Client: The target is neutral protease 2 homolog MEP6 from Coccidioides posadasii: TRVDNQTCTGQYAQLLQGGLRTCATYAQRAAQAASGGNAQKFQEYFKTTNQQTRQNVARRFQAIAQECSSANQGRTIYFCQDVYGYCQGAIAYTVPDRSHVVNCPAYWSLPPVLNRGLGPDHGYVIVHEFTHAPSVFSPGTVDHAYGYEQCRRLNAQQSLNNADSYSLFAADVSRN

The starting binder is a nanobody: EVQLVESGGGLVQPGGSLRLSCAASGFFFGMYAMSWVRQAPGKGLEWVATILPDSSDTDYVDSVKGRFTISRDNAKKSLYLQMNSLRAEDTAVYYCARPGYFGPGFGYRGQGTLVTVSS

A model of the two together, with the target as the first chain:
């Protein structure tokens, strides 16, 4: 991702770089787990064991990992302040048609890295937001549900198009 | 600026019907699941219904199933609640809500519209 140097300064720039490293790690581990890992773990989040679906999810995670490790290059632009005014309690958001991702004030209050559980940290949120960006992997996702309990209720088609289902899977396979 | 503006509340007799509307602006409405929540006098917030971004699924609290219908129009950035067979226990302020990621609560919600069911 290309980091906007007008909004991403000082500590915000440092924290974002840490989040991108964690995102790259989560997405790399999730790609391996999706294509070659435990089928029941994949089914838990995506409600299917279909091999073509697993490979497609793995390719999405690979694209996210590449974007997170693109070192101020890639397909997205990342902002550290609410340049569109859309935050109002959100952690972050994506403007899909412009490939812009924005961290909101609440993002900076999250833990930078969690070592266990399924809660959001900086890398978790970046994985989530990059699923929305069709320039990273098409089609971009939407937000059907947040959190493990609600996401478990989605069917396969809904889960495959739900940003938070990807971050939950990545967190589960990376932290446990 | 995110805004959610509810309307359509009022006084209605038991067994009656109301249709609530919510006008959304300042965010990509079609990217989010949307909910109705309500607060009866002196009570906490109660989740009522949720609709997915593409309207592919809906869910309701048990006490309103079969009586209430949530719907949306993404082109008009609008959320609706059709309330039929209203009961006194449905008396509350009804809020349109964009569900939040963080813990307890319902993310961002509007100012609400009052529904009073009374003979």
């Amino acid at each position: 991702t290309r980091v906007d140097n007008q909004t991403c300064t000082g500590q915000y720039a440092q924290l974002l770089q840490g989040g991108l490293r964690t995102c790259a790690t989560y997405a790399q581990r999730a790609a391996q787990a999706a294509s070659g890992g435990n089928a029941q773990k994949f089914q838990e989040y995506f409600k299917t064991t279909n091999q073509q679906t697993r490979q497609n999810v793995a390719r999405r995670f690979q694209a996210i990992a590449q974007e997170c490790s693109s070192a101020n290059q890639g397909r997205t632009i990342y902002f550290c302040q609410d340049v569109y005014g859309y935050c109002q309690g959100a952690i972050a958001y994506t403007v899909p048609d412009r490939s812009h991702v924005v961290n909101c004030p609440a993002y900076w209050s999250l833990p930078p890295v969690l070592n266990r559980g399924l809660g959001p940290d900086h890398g978790y949120v970046i994985v989530h937001e990059f699923t929305h960006a069709p320039s990273v992997f098409s089609p971009g996702t939407v937000d059907h549900a947040y959190g493990y309990e609600q996401c478990r209720r989605l069917n396969a088609q809904q889960s495959l198009n739900n940003a938070d289902s990807y971050s939950l899977f990545a967190a589960d396979v990376s932290r446990n | 600026e995110v805004q959610l503006v509810e309307s359509g509340g009022g006084l209605v007799q038991p067994g009656g019907s109301l249709r609530l509307s919510c006008a959304a602006s300042g965010f990509f409405f079609g990217m989010y699941a949307m909910s109705w929540v309500r607060q009866a006098p002196g009570k906490g917030l109660e989740w009522v219904a949720t609709i997915l971004p593409d309207s592919s699924d809906t869910d309701y609290v048990d006490s309103v199933k079969g009586r209430f219908t949530i719907s949306r129009d993404n082109a008009k950035k609008s959320l609706y609640l059709q309330m039929n067979s209203l009961r006194a226990e449905d008396t509350a302020v009804y809020y349109c809500a964009r569900p939040g990621y963080f813990g307890p609560g319902f993310g961002y919600r509007g100012q609400g519209t009052l529904v009073t069911v009374s003979s």

What is the site like?

Consultant: It is mostly target loops, including Gly85 to Ile91 and Thr141 to His144, with some helix and strand. Numbering is sequential along each chain, not by an antibody scheme. All structures and binding changes here are computed, not measured in a lab.

Client: The first trial changes binder Gly26 to Tyr in CDR1 and Phe102 to Val in CDR3. The start has no reliable placement, so their contacts are unknown. Worth it?

Consultant: Probably not; binding is predicted to fall. The variant also lacks a dependable pose, so contacts cannot explain why. The start remains the incumbent.

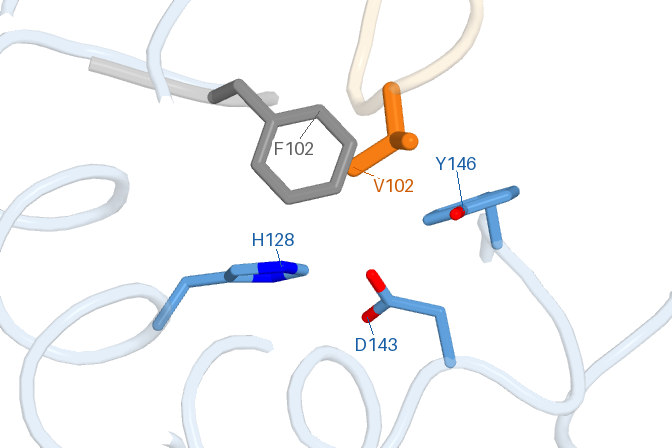
Phe102 to Val near target His128, Asp143 and Tyr146, with the old binder laid onto the new pose, the old side chain gray, the new orange and the target blue. Here and below, any dashes link polar atoms that lie close in one sampled model; the description keeps to bonds found in a majority of the models.

Client: Do Asp57 to Ser in CDR2 and Gly100 to Leu in CDR3 make that unplaced start a better or worse binder?

Consultant: A far better one, by prediction, and the new incumbent. Ser57 hydrogen-bonds to target Gln158, while Leu100 rests against target Gly89 and Ala90. Those small residues plausibly leave room for leucine's nonpolar bulk, though this trial cannot divide the credit.

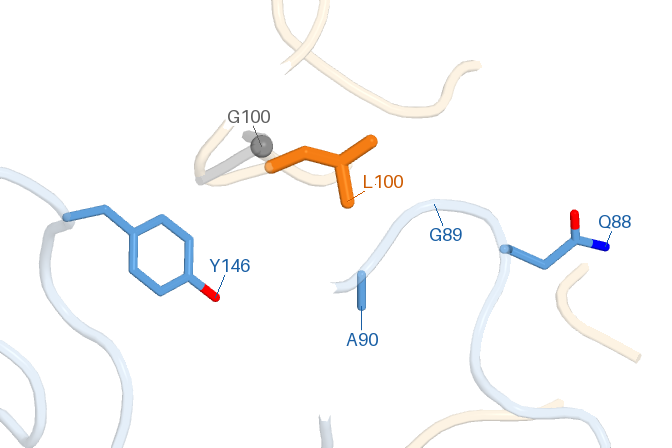
Gly100 to Leu beside target Gln88, Gly89, Ala90 and Tyr146.

Client: Binder Leu52 touches target His144 and Gln158, and Ser57 bonds to that glutamine. Is Leu52 to Phe with Ser57 to Gly a gain or a loss?

Consultant: Seemingly neither; the prediction is a wash, so neither is kept. Phe52 additionally reaches target Leu154, but Gly57 only grazes Gln158, and binder Ser56 loses its bond there. Added packing may offset lost hydrogen bonds.

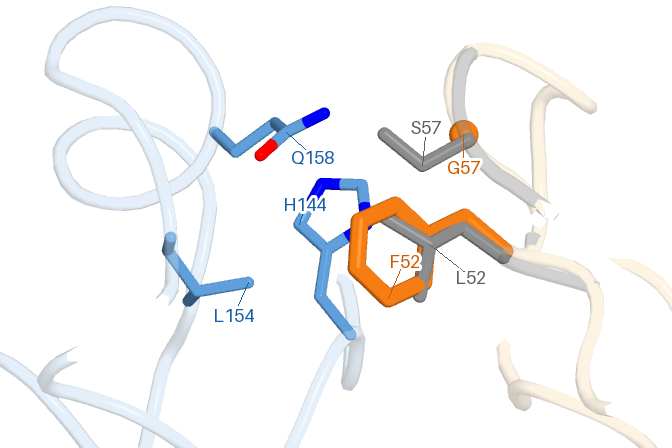
Leu52 to Phe and Ser57 to Gly near target His144, Leu154 and Gln158.

Client: Binder Phe28 contacts target Tyr86, Val95 and Pro96. Tyr101 contacts target Ile91, Pro120 and Tyr146 and hydrogen-bonds to Tyr124. Can Phe28 to Leu with Tyr101 to Phe out-bind the incumbent?

Consultant: Yes, it is predicted to, and both carry forward. Leu28 keeps target Tyr86 and Val95. Phe101 retains the ring's packing, loses the hydrogen bond and adds target Asp164. Leucine may fit its patch more easily, but either mutation could be responsible.

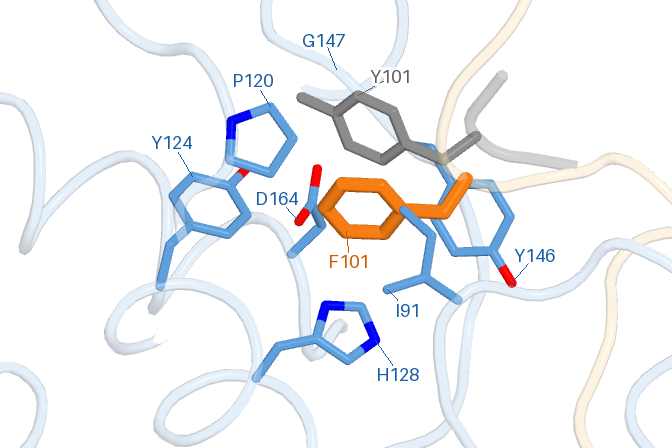
Tyr101 to Phe among target Ile91, Pro120, Tyr124, Tyr146 and Asp164.

Client: Binder Met31 lies against target Pro96 and His132 and pairs backbones with Asp143; Ser57 bonds to target Gln158. Is Met31 to Gln with Ser57 to Asn worthwhile?

Consultant: Probably not; predicted binding drops sharply, and no reliable pose remains. A polar amide may be a poor substitute for methionine's nonpolar packing, though Asn57 could share the blame.

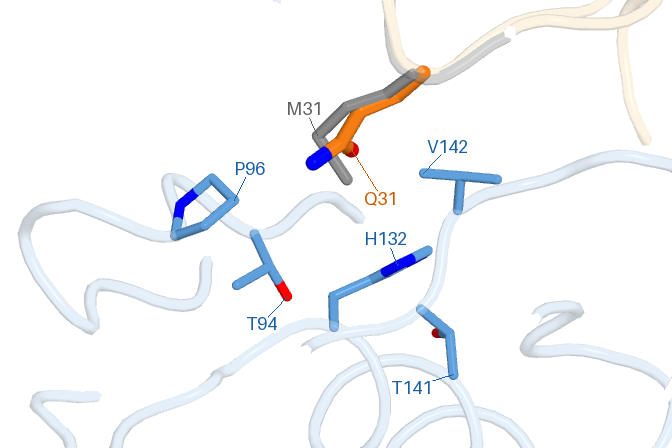
Met31 to Gln near target Pro96, His132 and Val142.

Client: Binder Leu28 sits on target Tyr86 and Val95, and Leu100 on target Gly89 and Ala90. Better or worse with Leu28 to Phe and Leu100 to Gly?

Consultant: Much worse, as modelled, and the binder can no longer be placed with confidence. Removing the side chain at 100 may remove an anchor, but the pair leaves that unproven.

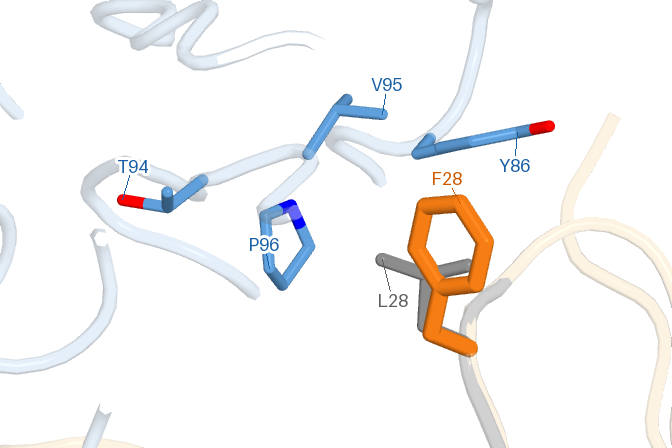
Leu28 to Phe near target Tyr86, Val95 and Pro96.

Client: Binder Gly26 skims target Gly85 and Tyr86, and Pro99 leans on target Tyr146. Gain or loss from Gly26 to Thr with Pro99 to Lys?

Consultant: Seemingly neither; computed binding is similar, and the incumbent stays. Thr26 settles against target Tyr86, while Lys99 only brushes target Tyr146 and Gln150. Neighbouring contacts shift both ways, so gains and losses may cancel.

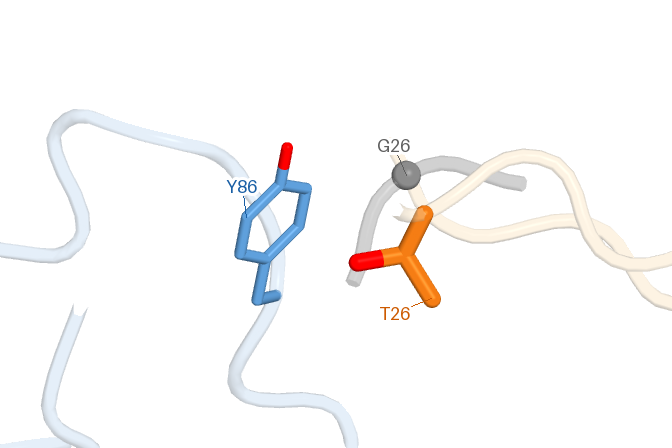
Gly26 to Thr beside target Tyr86, with the old binder laid onto the new pose.

Client: Binder Arg98 hydrogen-bonds to the target backbone at Tyr86, Cys87 and Gln88, and Tyr108 touches that glutamine. Can Arg98 to Tyr with Tyr108 to Leu beat the incumbent?

Consultant: No, it is predicted to fall far short. Tyr98 hardly reaches target Gln88, and Leu108 makes no lasting contact. Arginine can donate hydrogen bonds to several backbone carbonyls at once, which tyrosine cannot. That loss probably matters, although the ring at 108 goes too.

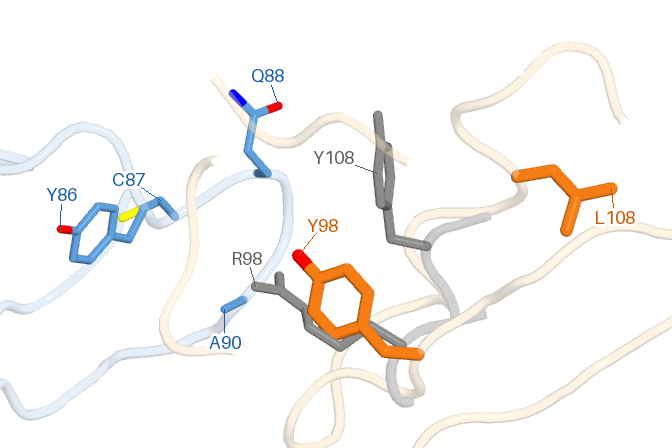
Arg98 to Tyr and Tyr108 to Leu near target Tyr86, Cys87 and Gln88.

Client: Binder Pro53 nestles against target Val142, Asp143 and His144. Is Pro53 to Trp worth making?

Consultant: Probably not; a large loss is predicted, with no trustworthy pose. Tryptophan is likely too bulky for this close approach, and proline may also hold CDR2 in shape.

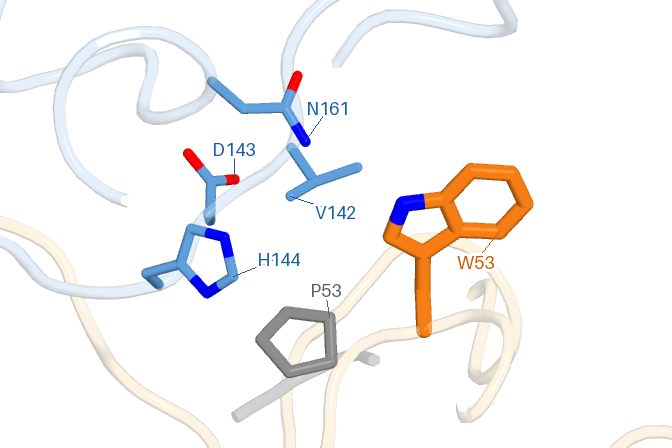
Pro53 to Trp near target Val142, Asp143 and His144.

Client: Does Leu100 to Gly alone, at the contact with target Gly89 and Ala90, give a better or worse binder?

Consultant: A far worse one in the prediction. Gly100 merely grazes target Tyr146, and binder Phe101 loses target Pro120 and Tyr124. This isolates Leu100, which appears both to cover its own patch and to position its neighbour.

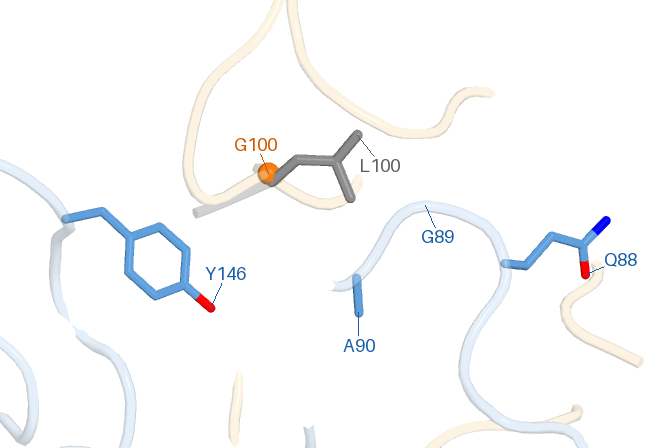
Leu100 to Gly beside target Gly89, Ala90 and Tyr146.

Client: Binder Phe101 touches target Ile91, Pro120, Tyr124, Tyr146 and Asp164. Is Phe101 to Tyr a gain or a loss?

Consultant: A predicted gain, making this the incumbent. Tyr101 contacts target Ile91, Pro120 and Tyr146 without regaining its earlier hydrogen bond, so the contacts don't explain the improvement. It does point to Leu28 as the source of the earlier paired gain.

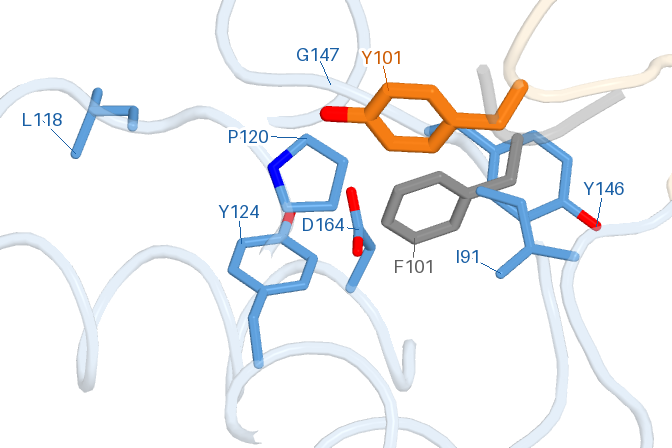
Phe101 to Tyr among target Ile91, Pro120, Tyr124 and Tyr146.

Client: Binder Ser57 still bonds to target Gln158. Can Ser57 to Asp out-bind the incumbent?

Consultant: No, its modelled binding falls short. Asp57 scarcely meets Gln158, and binder Ser56 loses its bond too. A small neutral residue seems to suit this spot better than a carboxylate, which is costly to take out of water.

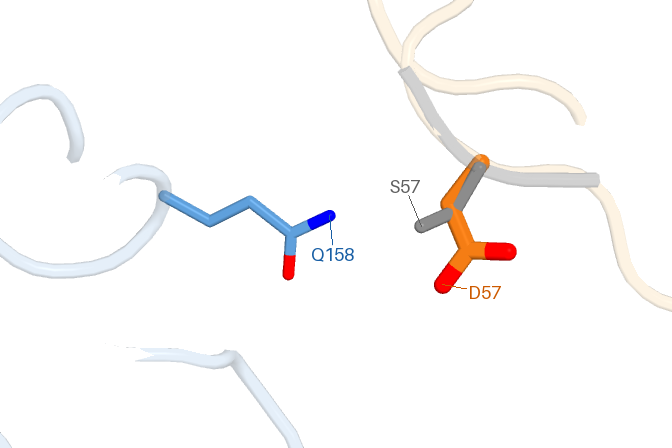
Ser57 to Asp beside target Gln158.

Client: Binder Leu28 meets target Tyr86 and Val95, and Leu52 meets target His144 and Gln158. Is Leu28 to Phe with Leu52 to Phe worth it?

Consultant: Probably not; expected binding falls steeply. Phe28 touches target Pro96 instead, and Phe52 adds target Leu154, while binder Ser56, Leu100 and Tyr108 lose contacts. The larger rings may displace the binder. Phe52 is tolerated in its earlier pairing, which casts suspicion on Phe28.

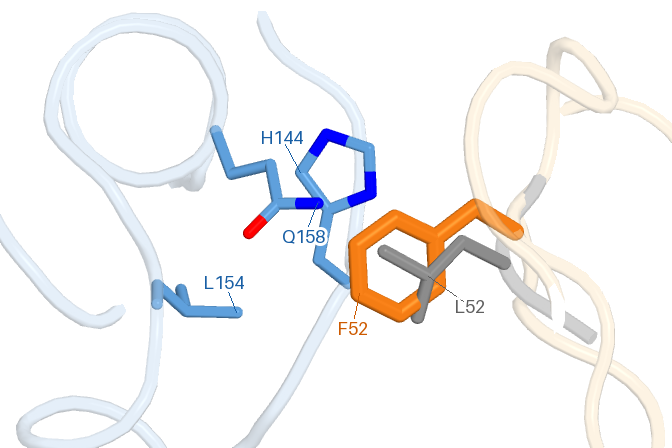
Leu52 to Phe near target His144, Leu154 and Gln158.

Client: With Leu28 on target Tyr86 and Val95, and Pro99 on target Tyr146, is the binder better or worse after Leu28 to Pro and Pro99 to Glu?

Consultant: Neither; predicted binding stays comparable, and the incumbent stands. Pro28 keeps target Tyr86, and Glu99 makes a backbone hydrogen bond to target Tyr146. Such a bond needs no particular side chain, which may help explain the tolerance at 99.

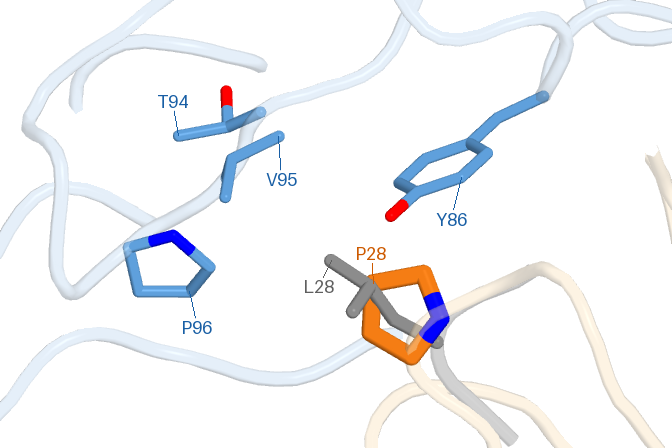
Leu28 to Pro near target Tyr86, Val95 and Pro96.

Client: Binder Ala33 pairs backbones with target Asp143, and Tyr101 lies among target Ile91, Pro120 and Tyr146. Gain or loss from Ala33 to Glu with Tyr101 to Met?

Consultant: A large predicted loss. Glu33 keeps the bond and adds target His144. Met101 trades target Pro120 for His128, and binder Phe102 loses target Leu110 and Pro120. A negative charge near Asp143, the missing ring, or both could be responsible.

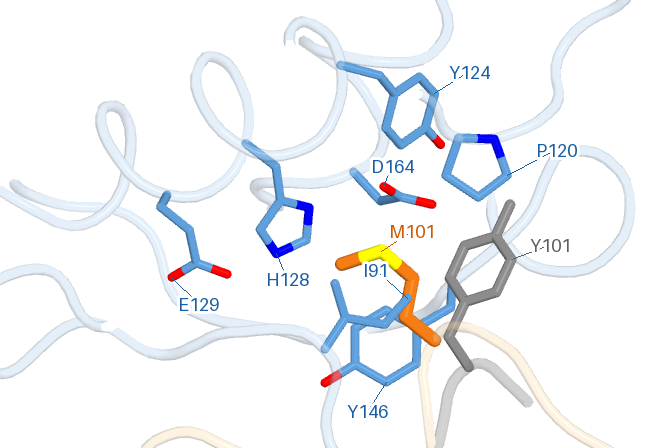
Tyr101 to Met among target Ile91, Pro120, His128 and Tyr146.

Client: Which design is best overall?

Consultant: The one carrying Phe28 to Leu, Asp57 to Ser and Gly100 to Leu. It has a confidently modelled interface and far better predicted binding than the start: EVQLVESGGGLVQPGGSLRLSCAASGFLFGMYAMSWVRQAPGKGLEWVATILPDSSSTDYVDSVKGRFTISRDNAKKSLYLQMNSLRAEDTAVYYCARPLYFGPGFGYRGQGTLVTVSS

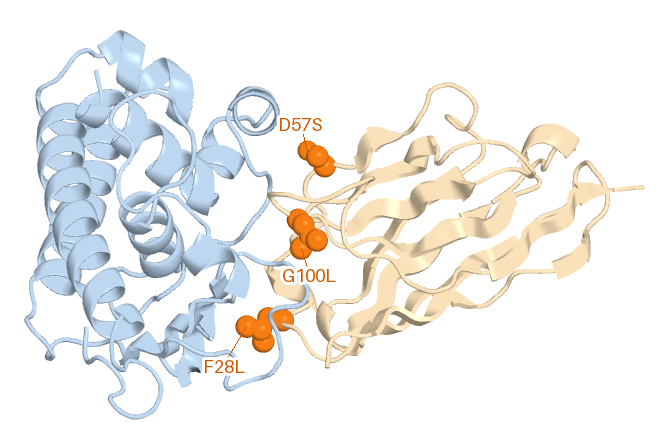
The final complex, target pale blue and binder pale orange, with side chains that differ from the start as orange spheres.

Client: What does this target want from a binder?

Consultant: In CDR3, the predictions favor Leu100 over target Gly89 and Ala90, followed by aromatic Tyr101 and Phe102 around target Ile91 and Pro120. Binder Arg98 and Tyr108 together hold the target loop at Gln88.

In CDR2, they favor compact Pro53 against target Val142 to His144, and small, neutral Ser56 and Ser57 at target Gln158. In CDR1, they favor aliphatic Leu28 on target Tyr86 and nonpolar Met31 on target Pro96, with the backbones of Met31 and Ala33 bonding to target Asp143. Binder positions 26 and 99 appear more forgiving.

They argue against Gly100, Trp53 and Asp57 in the binder, and prefer leucine to phenylalanine at 28 and tyrosine to phenylalanine at 101. Gln31, Glu33, Tyr98 and Met101 are suspect too, though that evidence comes only from paired mutations.